# Side-chain swaps in a minibinder against a Chitinophaga aldose epimerase

Target, an aldose epimerase from Chitinophaga (possibly one domain of it): MFSIQSYHQSGFDIIALIDGDTGTRAEIIPAHSALLHAFKIPYGENFLNIIDSYESLDDYKLNLPEYYKSAKLSPFACRIPSGTYRWEEQDYTIVKTLSSGNAIHGLLFDVPFEVVSQKADEKGAVLTLRHTYTGNDAGYPFPYDCEVKYHLEPGQQLRISTFILNNADRPIPVMDGWHPYFSTGTPVDELELQFASEQIVEFNAQLIPTGNVLPYDRFLEAQSLAGIPLDNSFVLDFSRHSALATLRDPRKRVLIHFYPEPCYPILQIYIPNHRNSIAIEHLTGAPNAFNNGMGLVTLEPGEERVFSTAITAIAY

Starting minibinder, 66 residues: PEYEKMYDEFAEAMDSVDDDELEKMFLELYEELEDDLFRSNDEEEREELLEFMAKAQQIFHEHMER

This is the structural model for those sequences.
């Protein structure tokens, strides 16, 4: 039997989705971008958390601007140079920017989401959260609703679905993403990565796409991450019948599989300099999609679109 | 089904292959089961797949803890 519990811990109000048969749980913090705070799986007689999250509210305040851990990236992900883009023959400048002047990771990475519904039964636990964006950034004056649904199912399956409803009276551009970091407690140099891709997005020196996609197949087969830097976007090949990406800890025998739906054709991977966790992000488009059009989604007035991915994890 | 054959081969290999080979067999079996679970719309089939996944995981884990 699945259940849902609420508690306060380390300065966070947490909602937990719990599988009563195994003790598996997903912890979500509605107040901070509906972030996934933990995904705890059975590991021996205890549990292993595979999500690198904030240790406390103080840690969140200090480190959010550096890492954006588990944040909803909406209505765009990654950098937009100078925050500028052109849409329907008008120029826009995002106001919510870094000190460099670039916009990054959308407008919703630090906003509260309200709980819309909670349901648990013998088949799963579901949590739905919503943020209503009013159009208050002059560079994105297009109101929309962003709902995030977490669904925990048997087999340590966690589904994450984002629903975007265009409340504007004109078409709006969307590039959706999510910024989870994964950790097993083992350094990234000891982990293996595999993902179904033969193409990498070409970046210039400023980490902005050039418009080209290049051949790249290094991770078609499982590869050790030892000494490999990654801060890259890859084009997934959905013609395969297996998980689209796999992160494995061979020492602890932990296996994490990723099942993005085709609405997330771009896999963004980032290994921070400390190399103790790895961001594996599901994106609808390439960085700067508002300017280059790579994977850009257009929503007509009143249109709702769903973007879904799933993660499984086991200790074996 | 294909996964039943893979499971039988994995189970029979338990005492005859080294741990690295057995791990590879486990990972292949588990991926097949999980892929089938994602594609299944039949509750009885889903329950059977989950049962095989749990059994394979438990047997492999117990073998490695011996």
């Amino acid at each position: 039997m699945f259940s849902i519990q609420s508690y306060h811990q380390s300065g966070f109000d947490i909602i937990a989705l719990i599988d009563g048969d195994t003790g598996t749980r997903a912890e979500i913090i509605p107040a901070h971008s509906a972030l996934l705070h933990a995904f705890k799986i059975p590991y021996g007689e205890n549990f292993l958390n595979i999500i690198d999250s904030y240790e406390s509210l103080d840690d969140y305040k200090l480190n959010l601007p550096e890492y954006y851990k588990s944040a909803k990236l909406s209505p765009f992900a990654c950098r937009i140079p100078s925050g500028t883009y052109r849409w329907e023959e008008q120029d826009y400048t995002i106001v919510k920017t870094l000190s460099s002047g670039n916009a990054i990771h959308g407008l919703l990475f630090d906003v509260p989401f309200e709980v819309v519904s909670q349901k648990a039964d013998e088949k799963g636990a579901v949590l739905t959260l919503r943020h209503t964006y009013t159009g208050n950034d002059a560079g994105y004056p297009f109101p929309y609703d962003c709902e995030v649904k977490y669904h925990l199912e048997p087999g340590q399956q966690l589904r994450i679905s984002t629903f975007i409803l265009n409340n504007a009276d004109r078409p709006i551009p969307v590039m959706d993403g999510w910024h989870p970091y994964f950790s097993t407690g083992t350094p990234v140099d000891e982990l293996e990565l595999q993902f179904a891709s033969e193409q990498i997005v070409e970046f210039n020196a400023q980490l902005i796409p050039t418009g080209n996609v290049l051949p790249y197949d290094r991770f078609l087969e499982a590869q050790s991450l030892a000494g490999i830097p990654l801060d890259n976007s890859f084009v997934l090949d959905f013609s395969r019948h297996s998980a689209l990406a796999t992160l494995r800890d061979p020492r602890k025998r932990v296996l994490i599989h990723f099942y993005p739906e085709p609405c997330y054709p771009i896999l963004q991977i980032y290994i921070p300099n400390h190399r103790n966790s790895i961001a594996i992000e599901h994106l609808t488009g390439a960085p700067n999609a508002f300017n280059n059009g790579m994977g850009l989604v257009t929503l007509e007035p009143g249109e709702e679109r769903v973007f879904s991915t799933a993660i499984t994890a086991i200790a074996y | 089904p294909e996964y039943e054959k893979m499971y039988d081969e994995f189970a029979e290999a338990m005492d005859s292959v080294d741990d690295d080979e057995l791990e590879k067999m486990f990972l292949e079996l588990y991926e097949e089961l999980e892929d089938d679970l994602f594609r299944s719309n039949d509750e009885e089939e889903r329950e059977e797949l989950l049962e095989f996944m749990a059994k394979a995981q438990q047997i492999f884990h117990e073998h490695m803890e011996r």

The site is a surface of target strands bordered by loops. Every target residue named here is numbered above 100, and lower numbers belong to the binder. On binder helix 2, E23 forms a salt bridge with R248, while F26, L27 and Y30 cover a patch made of L255, I314 and Y316. Further along, E34 hydrogen-bonds to H257, Y259 and T312, and F38 lies over the strands around R159 and A310. Helix 3 runs from the target's K123 and P154 to its A315, Y316 and R253.

All structures, and all judgments of whether a swap helps, harms or preserves binding, are computed rather than measured. Each variant is made from the parent sequence, meaning the best design up to that point.

1. E23M with Q57H appears, in the prediction, to impair binding severely. In the parent, E23 on helix 2 pairs with R248 and hydrogen-bonds to Y316, and Q57 on helix 3 hydrogen-bonds to the backbone of A315. The variant cannot be placed reliably on the target, so its contacts are unknown. Methionine cannot form the salt bridge, which is a plausible cost, but the histidine may also contribute.

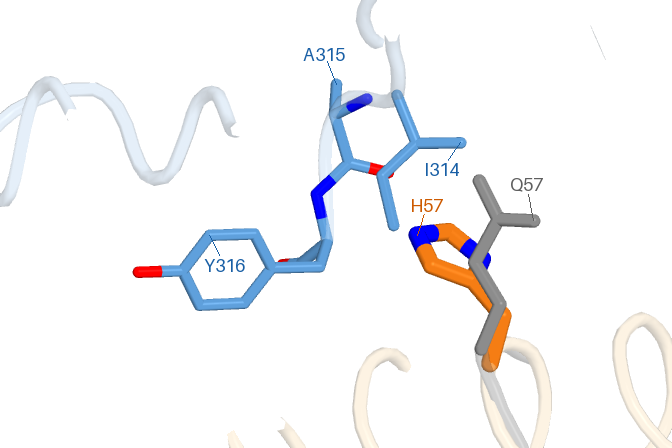
Q57H near target I314, A315 and Y316, with the variant overlaid on the parent's pose, the old side chain in gray, the new one in orange and target residues in blue. Each close-up shows one of several predicted models, with close polar atoms joined by dashes; the description keeps to bonds found in a majority of the models.

2. Relative to the parent sequence, E23K with E34S makes a much poorer predicted binder. No dependable bound arrangement emerges. Judging from the parent, lysine would bring a positive charge toward R248, and serine may be too short to replace the glutamate's hydrogen bonds to H257, Y259 and T312.

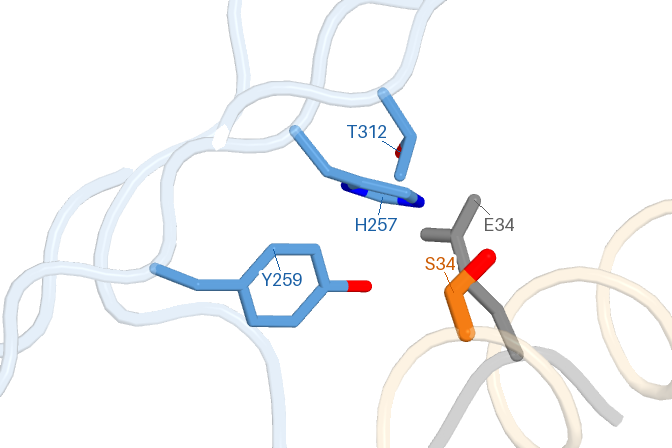
E34S with target H257, Y259 and T312.

3. For E23L with L27P, predicted affinity falls sharply. The parent's L27 rests against R248, L255 and Y316, one helical turn from the E23 salt bridge. The variant's position on the target is uncertain. Leucine at 23 removes the charge, while proline offers less nonpolar surface and lacks a backbone amide hydrogen, so it may also distort helix 2.

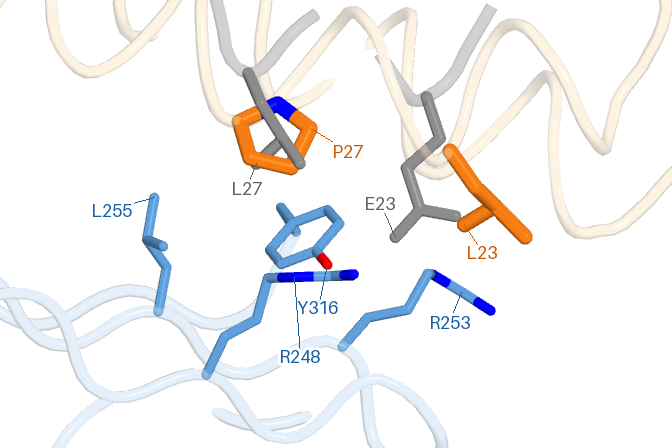
L27P and E23L, overlaid on the parent's pose, with target R248, R253, L255 and Y316.

4. The computed binding call for E34P with F60Q is a large loss. The swaps remove the hydrogen-bonding carboxylate at 34 and the helix 3 ring that lies against Y316. The model settles on no trustworthy complex, so any explanation is an inference from the parent: both contacting helices probably lose some hold on the target.

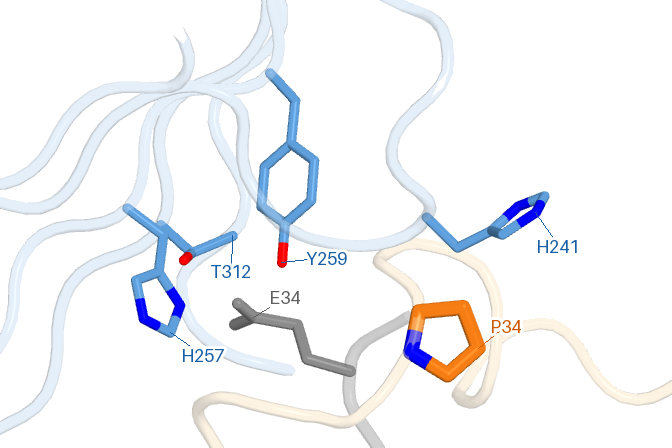
E34P, overlaid on the parent's pose, with target H241, H257, Y259 and T312.

5. D35E with F38Y: essentially no change in predicted binding. On helix 2, the longer E35 gives up the hydrogen bond to Y259, bonds to the backbone of S242 and reaches H241. Y38 keeps the ring's contact with R159, Y259 and A310, loses Q157 and T312, and adds hydrogen bonds to R159, E261 and the Y259 backbone. Binder R46 also gains a salt bridge with E153. The gains and losses may offset one another, and the parent is retained.

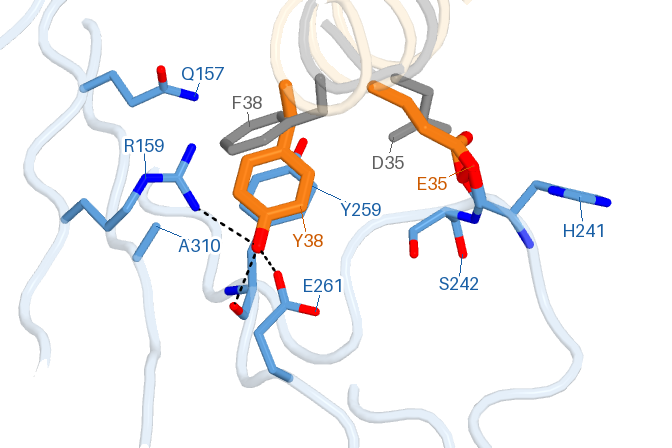
F38Y and D35E with target R159, H241, S242, Y259, E261 and A310.

6. Q57E with E65D is predicted to bind far less strongly than the parent sequence. E57 touches I314 but no longer bonds to the A315 backbone, plausibly because a carboxylate cannot donate a hydrogen bond as an amide does. Near the end of helix 3, the shorter D65 only grazes R253, with which E65 forms a salt bridge. On the neighboring helix, L27 loses contact with R248 and L255.

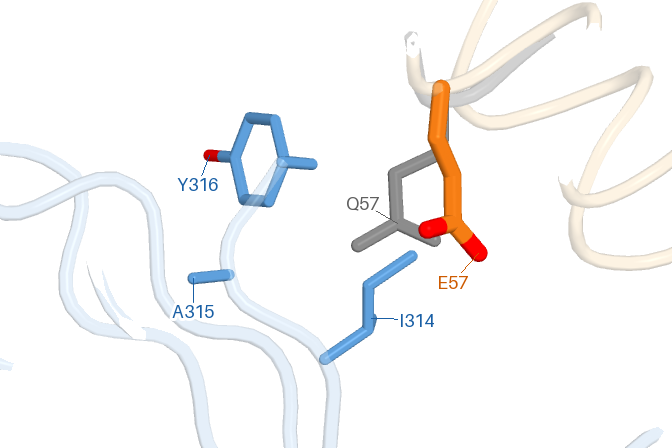
Q57E with target I314, A315 and Y316.

7. E34D with Q57N appears to leave modelled binding about where it is. Each swap shortens a side chain while keeping its functional group. D34 retains the hydrogen bonds to H257, Y259 and T312 and now also sits against H257, while N57 retains the bond to A315 and touches I314 and Y316. Elsewhere, R46 pairs with E153, and D35 bonds to Y259 through its backbone instead of its side chain. Both positions seem to tolerate shortening when the chemistry is preserved, but the parent stays unchanged.

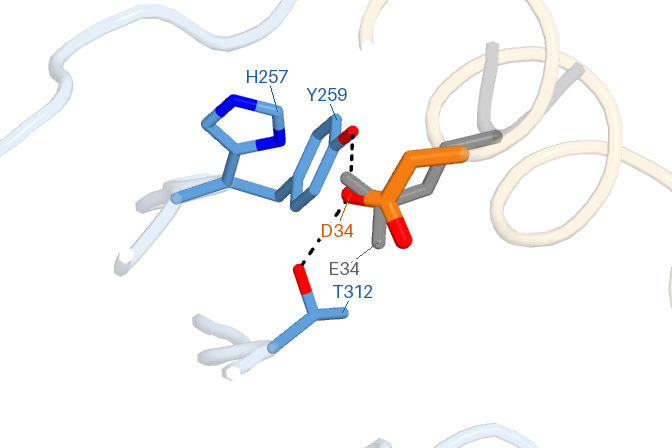
E34D with target H257, Y259 and T312.

8. Compared with the parent sequence, E23D with E34I gives a poorer predicted binder. D23 pairs with R253 instead of engaging R248 and Y316, suggesting that reach matters here as well as charge. I34 lies against H257 and I314, but its side chain cannot hydrogen-bond. Y30, E31 and R46 find new contacts, whereas L50 leaves P154 and F60 leaves Y316. The new packing apparently does not repay what is lost.

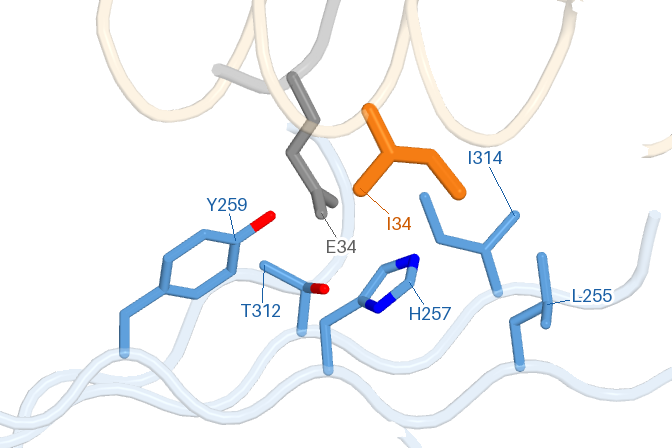
E34I with target L255, H257, Y259, T312 and I314.

9. With E34P and F38L, computed affinity decreases. P34 still touches Y259 and T312 and makes a backbone hydrogen bond to Q157, but the carboxylate's bonds are gone. L38 keeps most of the phenylalanine's neighbors, though not T312, and its backbone bonds to R159. In addition, D35 loses its hydrogen bond to Y259 and R46 comes near the like-charged R159. The loss of polar contacts around Y259 is a likely contributor.

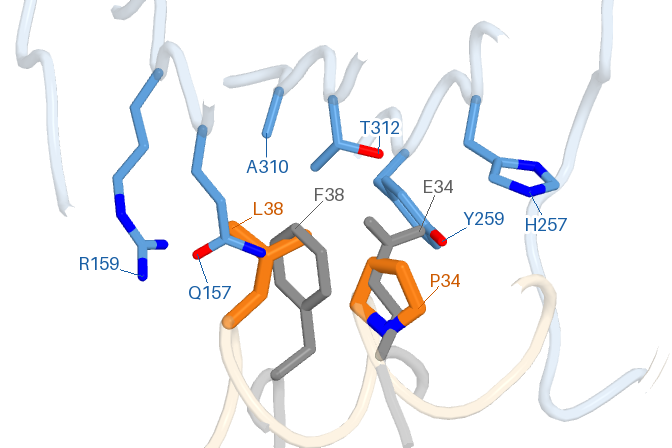
F38L and E34P with target Q157, R159, H257, Y259, A310 and T312.

10. For F26I with L37I, the prediction is a large loss of binding. In the parent, F26 lies against I314 and Y316, whereas L37 only brushes Q157. The variant has no reliable placement from which to read contacts. Removing the aromatic ring may weaken the nonpolar patch, and the β-branched isoleucines may also suit helix 2 less well.

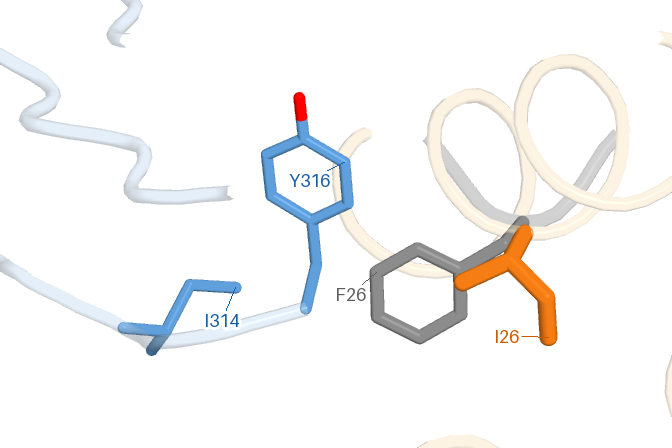
F26I with target I314 and Y316.

11. F38W with M64K: a worse predicted binder. The larger W38 remains on R159, Y259 and A310 but loses Q157 and T312. K64 touches R253 as the methionine does, but now sets one positive charge beside another. R39 reaches H241, R46 pairs with E153 while approaching R159, and L27 loses L255. Charge repulsion and a poorer fit of the ring are both possible causes.

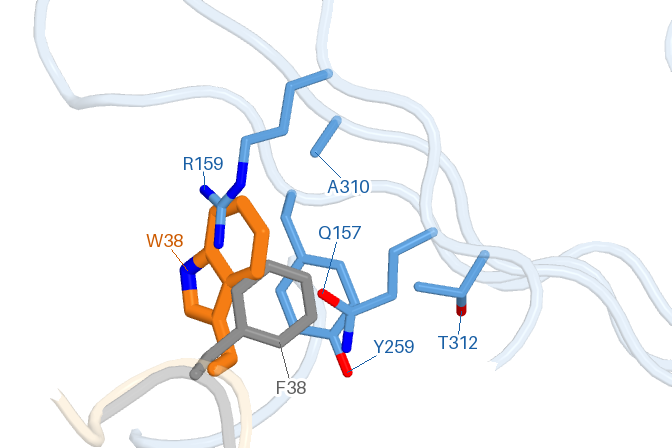
F38W with target Q157, R159, Y259, A310 and T312.

12. E34D with R39Y is expected to bind more strongly than the parent sequence. D34 again preserves the hydrogen bonds to H257, Y259 and T312 and adds packing against H257. Further along helix 2, R39 scarcely reaches the loop residue H241, whereas Y39 rests against it, a contact that suits aromatic rings. Y30 also gains L255 and H257, and D35 bonds to the A243 backbone. Since E34D with Q57N is neutral, the tyrosine is a plausible contributor, although no variant isolates it. Both swaps are carried forward into the new parent sequence.

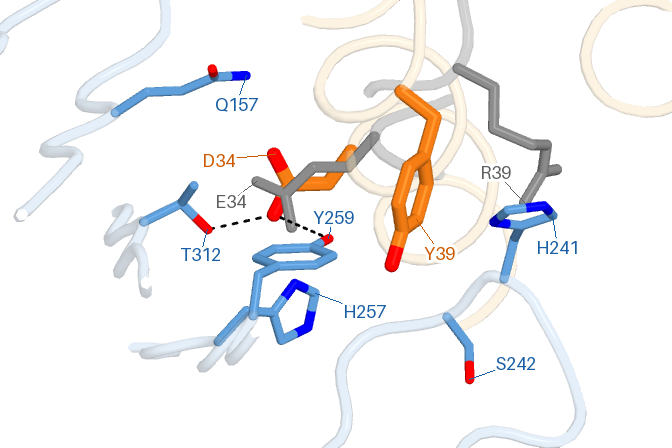
E34D and R39Y with target H241, S242, H257, Y259 and T312.

13. Q57L with F60A appears to weaken modelled binding. In the new parent, Q57 touches I314 and bonds to the A315 backbone, and F60 lies against R253 and Y316. L57 contacts Y316 without a hydrogen bond, and the small A60 hardly reaches R253. New contacts from F26 to I314, E43 to K123 and H61 to the A315 backbone seem insufficient to replace the amide and the ring.

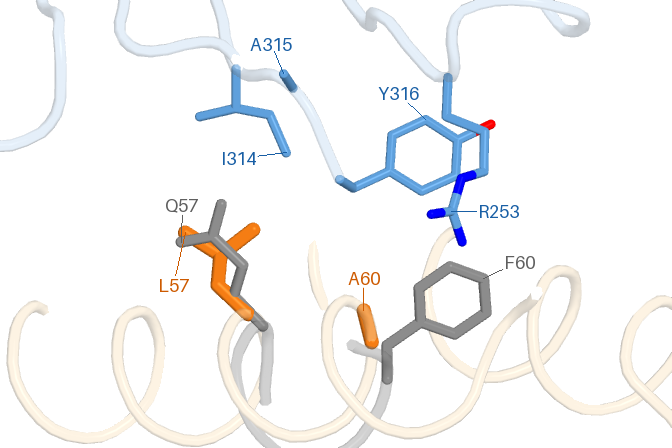
Q57L and F60A with target R253, I314, A315 and Y316.

14. Relative to the parent sequence, E23Y with D34L makes a poorer binder in the prediction. Y23 keeps the hydrogen bond and packing with Y316 but loses the salt bridge to R248, which pairs with binder E31 instead. L34, like isoleucine earlier, lies against H257 and I314 without hydrogen bonds. Y30 moves from L255 and H257 to Y316, and the D35 backbone releases Y259. A nonpolar residue again seems ill suited to the polar groups facing position 34, though the swap at 23 may share the cost.

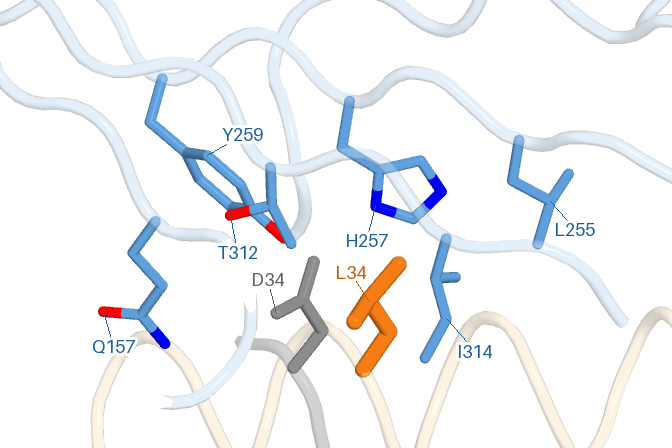
D34L with target L255, H257, Y259, T312 and I314.

15. For Y30L with M64D, predicted affinity drops steeply. The parent's Y30 spans L255, H257 and I314 from the middle of helix 2, while the smaller L30 touches I314 and Y316. D64 turns a marginal contact with R253 into a salt bridge, yet the unchanged E23 loses its hold on R248 and Y316. One reading is that the binder sits differently, gaining a charge pair at the expense of more useful contacts.

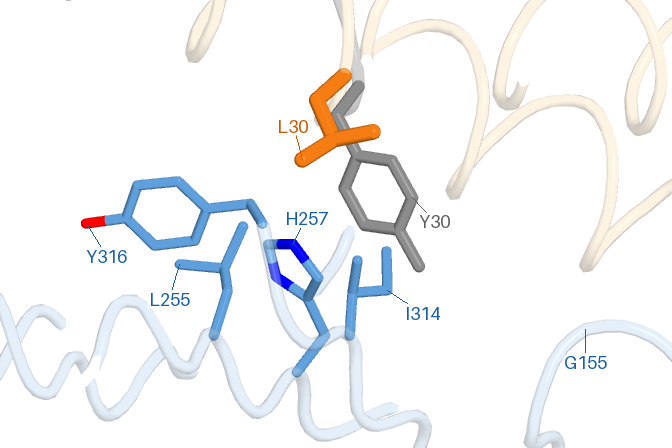
Y30L with target G155, L255, H257, I314 and Y316.

16. The computed call for E31N with L50M is a large loss. Where E31 rests against H257, N31 hydrogen-bonds to it, and M50 on helix 3 touches P154 as the leucine does. Elsewhere, E43 pairs with K123, but Y30 loses H257, D34 no longer packs against Y259, and the D35 backbone loses its bond to Y259. These modest shifts do not readily explain the size of the loss.

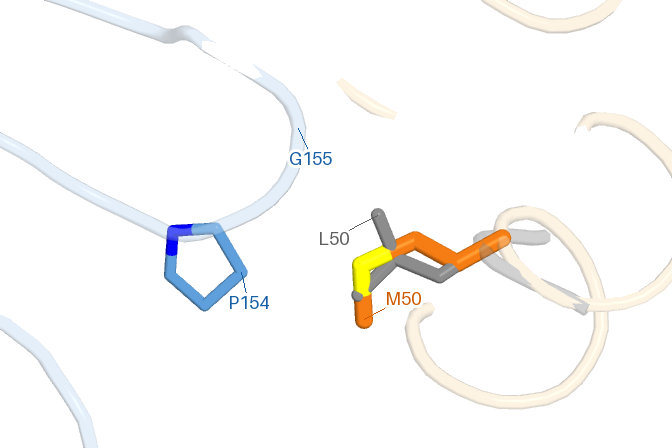
L50M with target P154 and G155.

17. F38Y with H61Q: a better predicted binder. Y38 gives up Q157, keeps its packing against R159, Y259 and A310 and its backbone bond to R159, and adds a hydrogen bond to the Y259 backbone. On helix 3, H61 has no consistent partner, whereas Q61 bonds to the A315 backbone and lies against Y316. Each swap thus brings a polar group to the target's main chain, which may explain the gain. F38Y is neutral alongside D35E in the earlier parent, so it cannot be credited alone. Both swaps are kept.

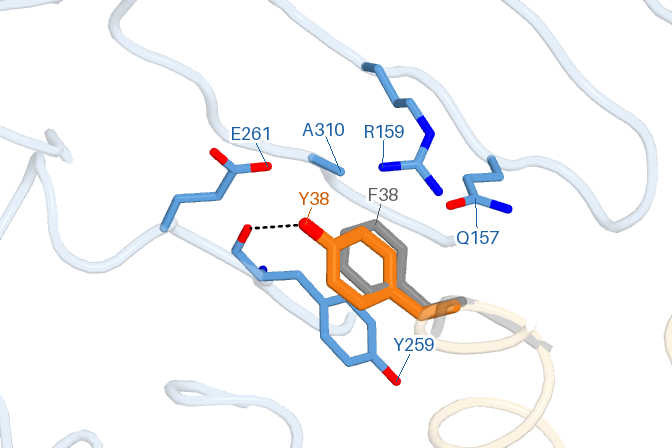
F38Y with target Q157, R159, Y259, E261 and A310.

Variant 17 is the best design overall and carries E34D, F38Y, R39Y and H61Q. It is predicted to bind far better than the starting minibinder, and its interface is modelled with confidence.

Final sequence: PEYEKMYDEFAEAMDSVDDDELEKMFLELYEELDDDLYYSNDEEEREELLEFMAKAQQIFQEHMER

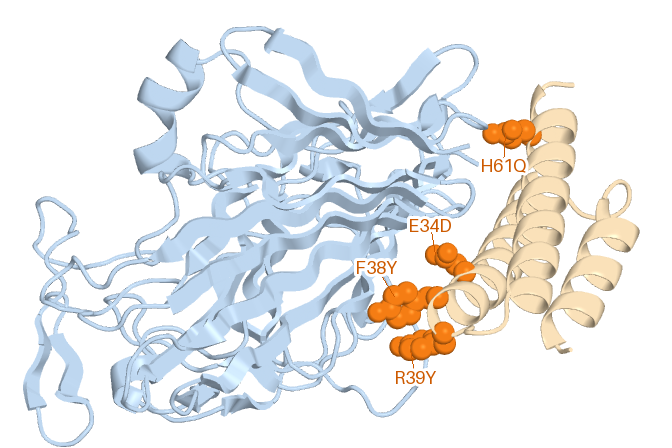
The whole final complex, with the target in pale blue, the binder in pale orange and the side chains that differ from the start as orange spheres.

The predictions favor a binder whose helix 2 combines well-placed acids with large nonpolar side chains, although the paired swaps make each single-position preference an inference. Position 23 is best served by glutamate, which reaches target R248 and Y316. Position 34 takes aspartate or glutamate to hydrogen-bond with H257, Y259 and T312, supported by D35. Between them, F26, L27 and Y30 cover the patch of L255, I314 and Y316. Tyrosine or phenylalanine suits position 38, with tyrosine able to bond to the Y259 backbone, and tyrosine at 39 reaches H241. On helix 3, the favored arrangement has amides at 57 and 61 bonding to the A315 backbone, with F60 against R253 and Y316.

The predictions disfavor variants that remove the acid at 23 or 34, put proline in helix 2, replace the rings at 26, 30, 38 or 60 with smaller side chains, enlarge 38 to tryptophan, lose the amide at 57, or place a positive charge beside R253. The modelled gains come from variants that add contacts at the bordering loops while keeping the central hydrogen bonds intact.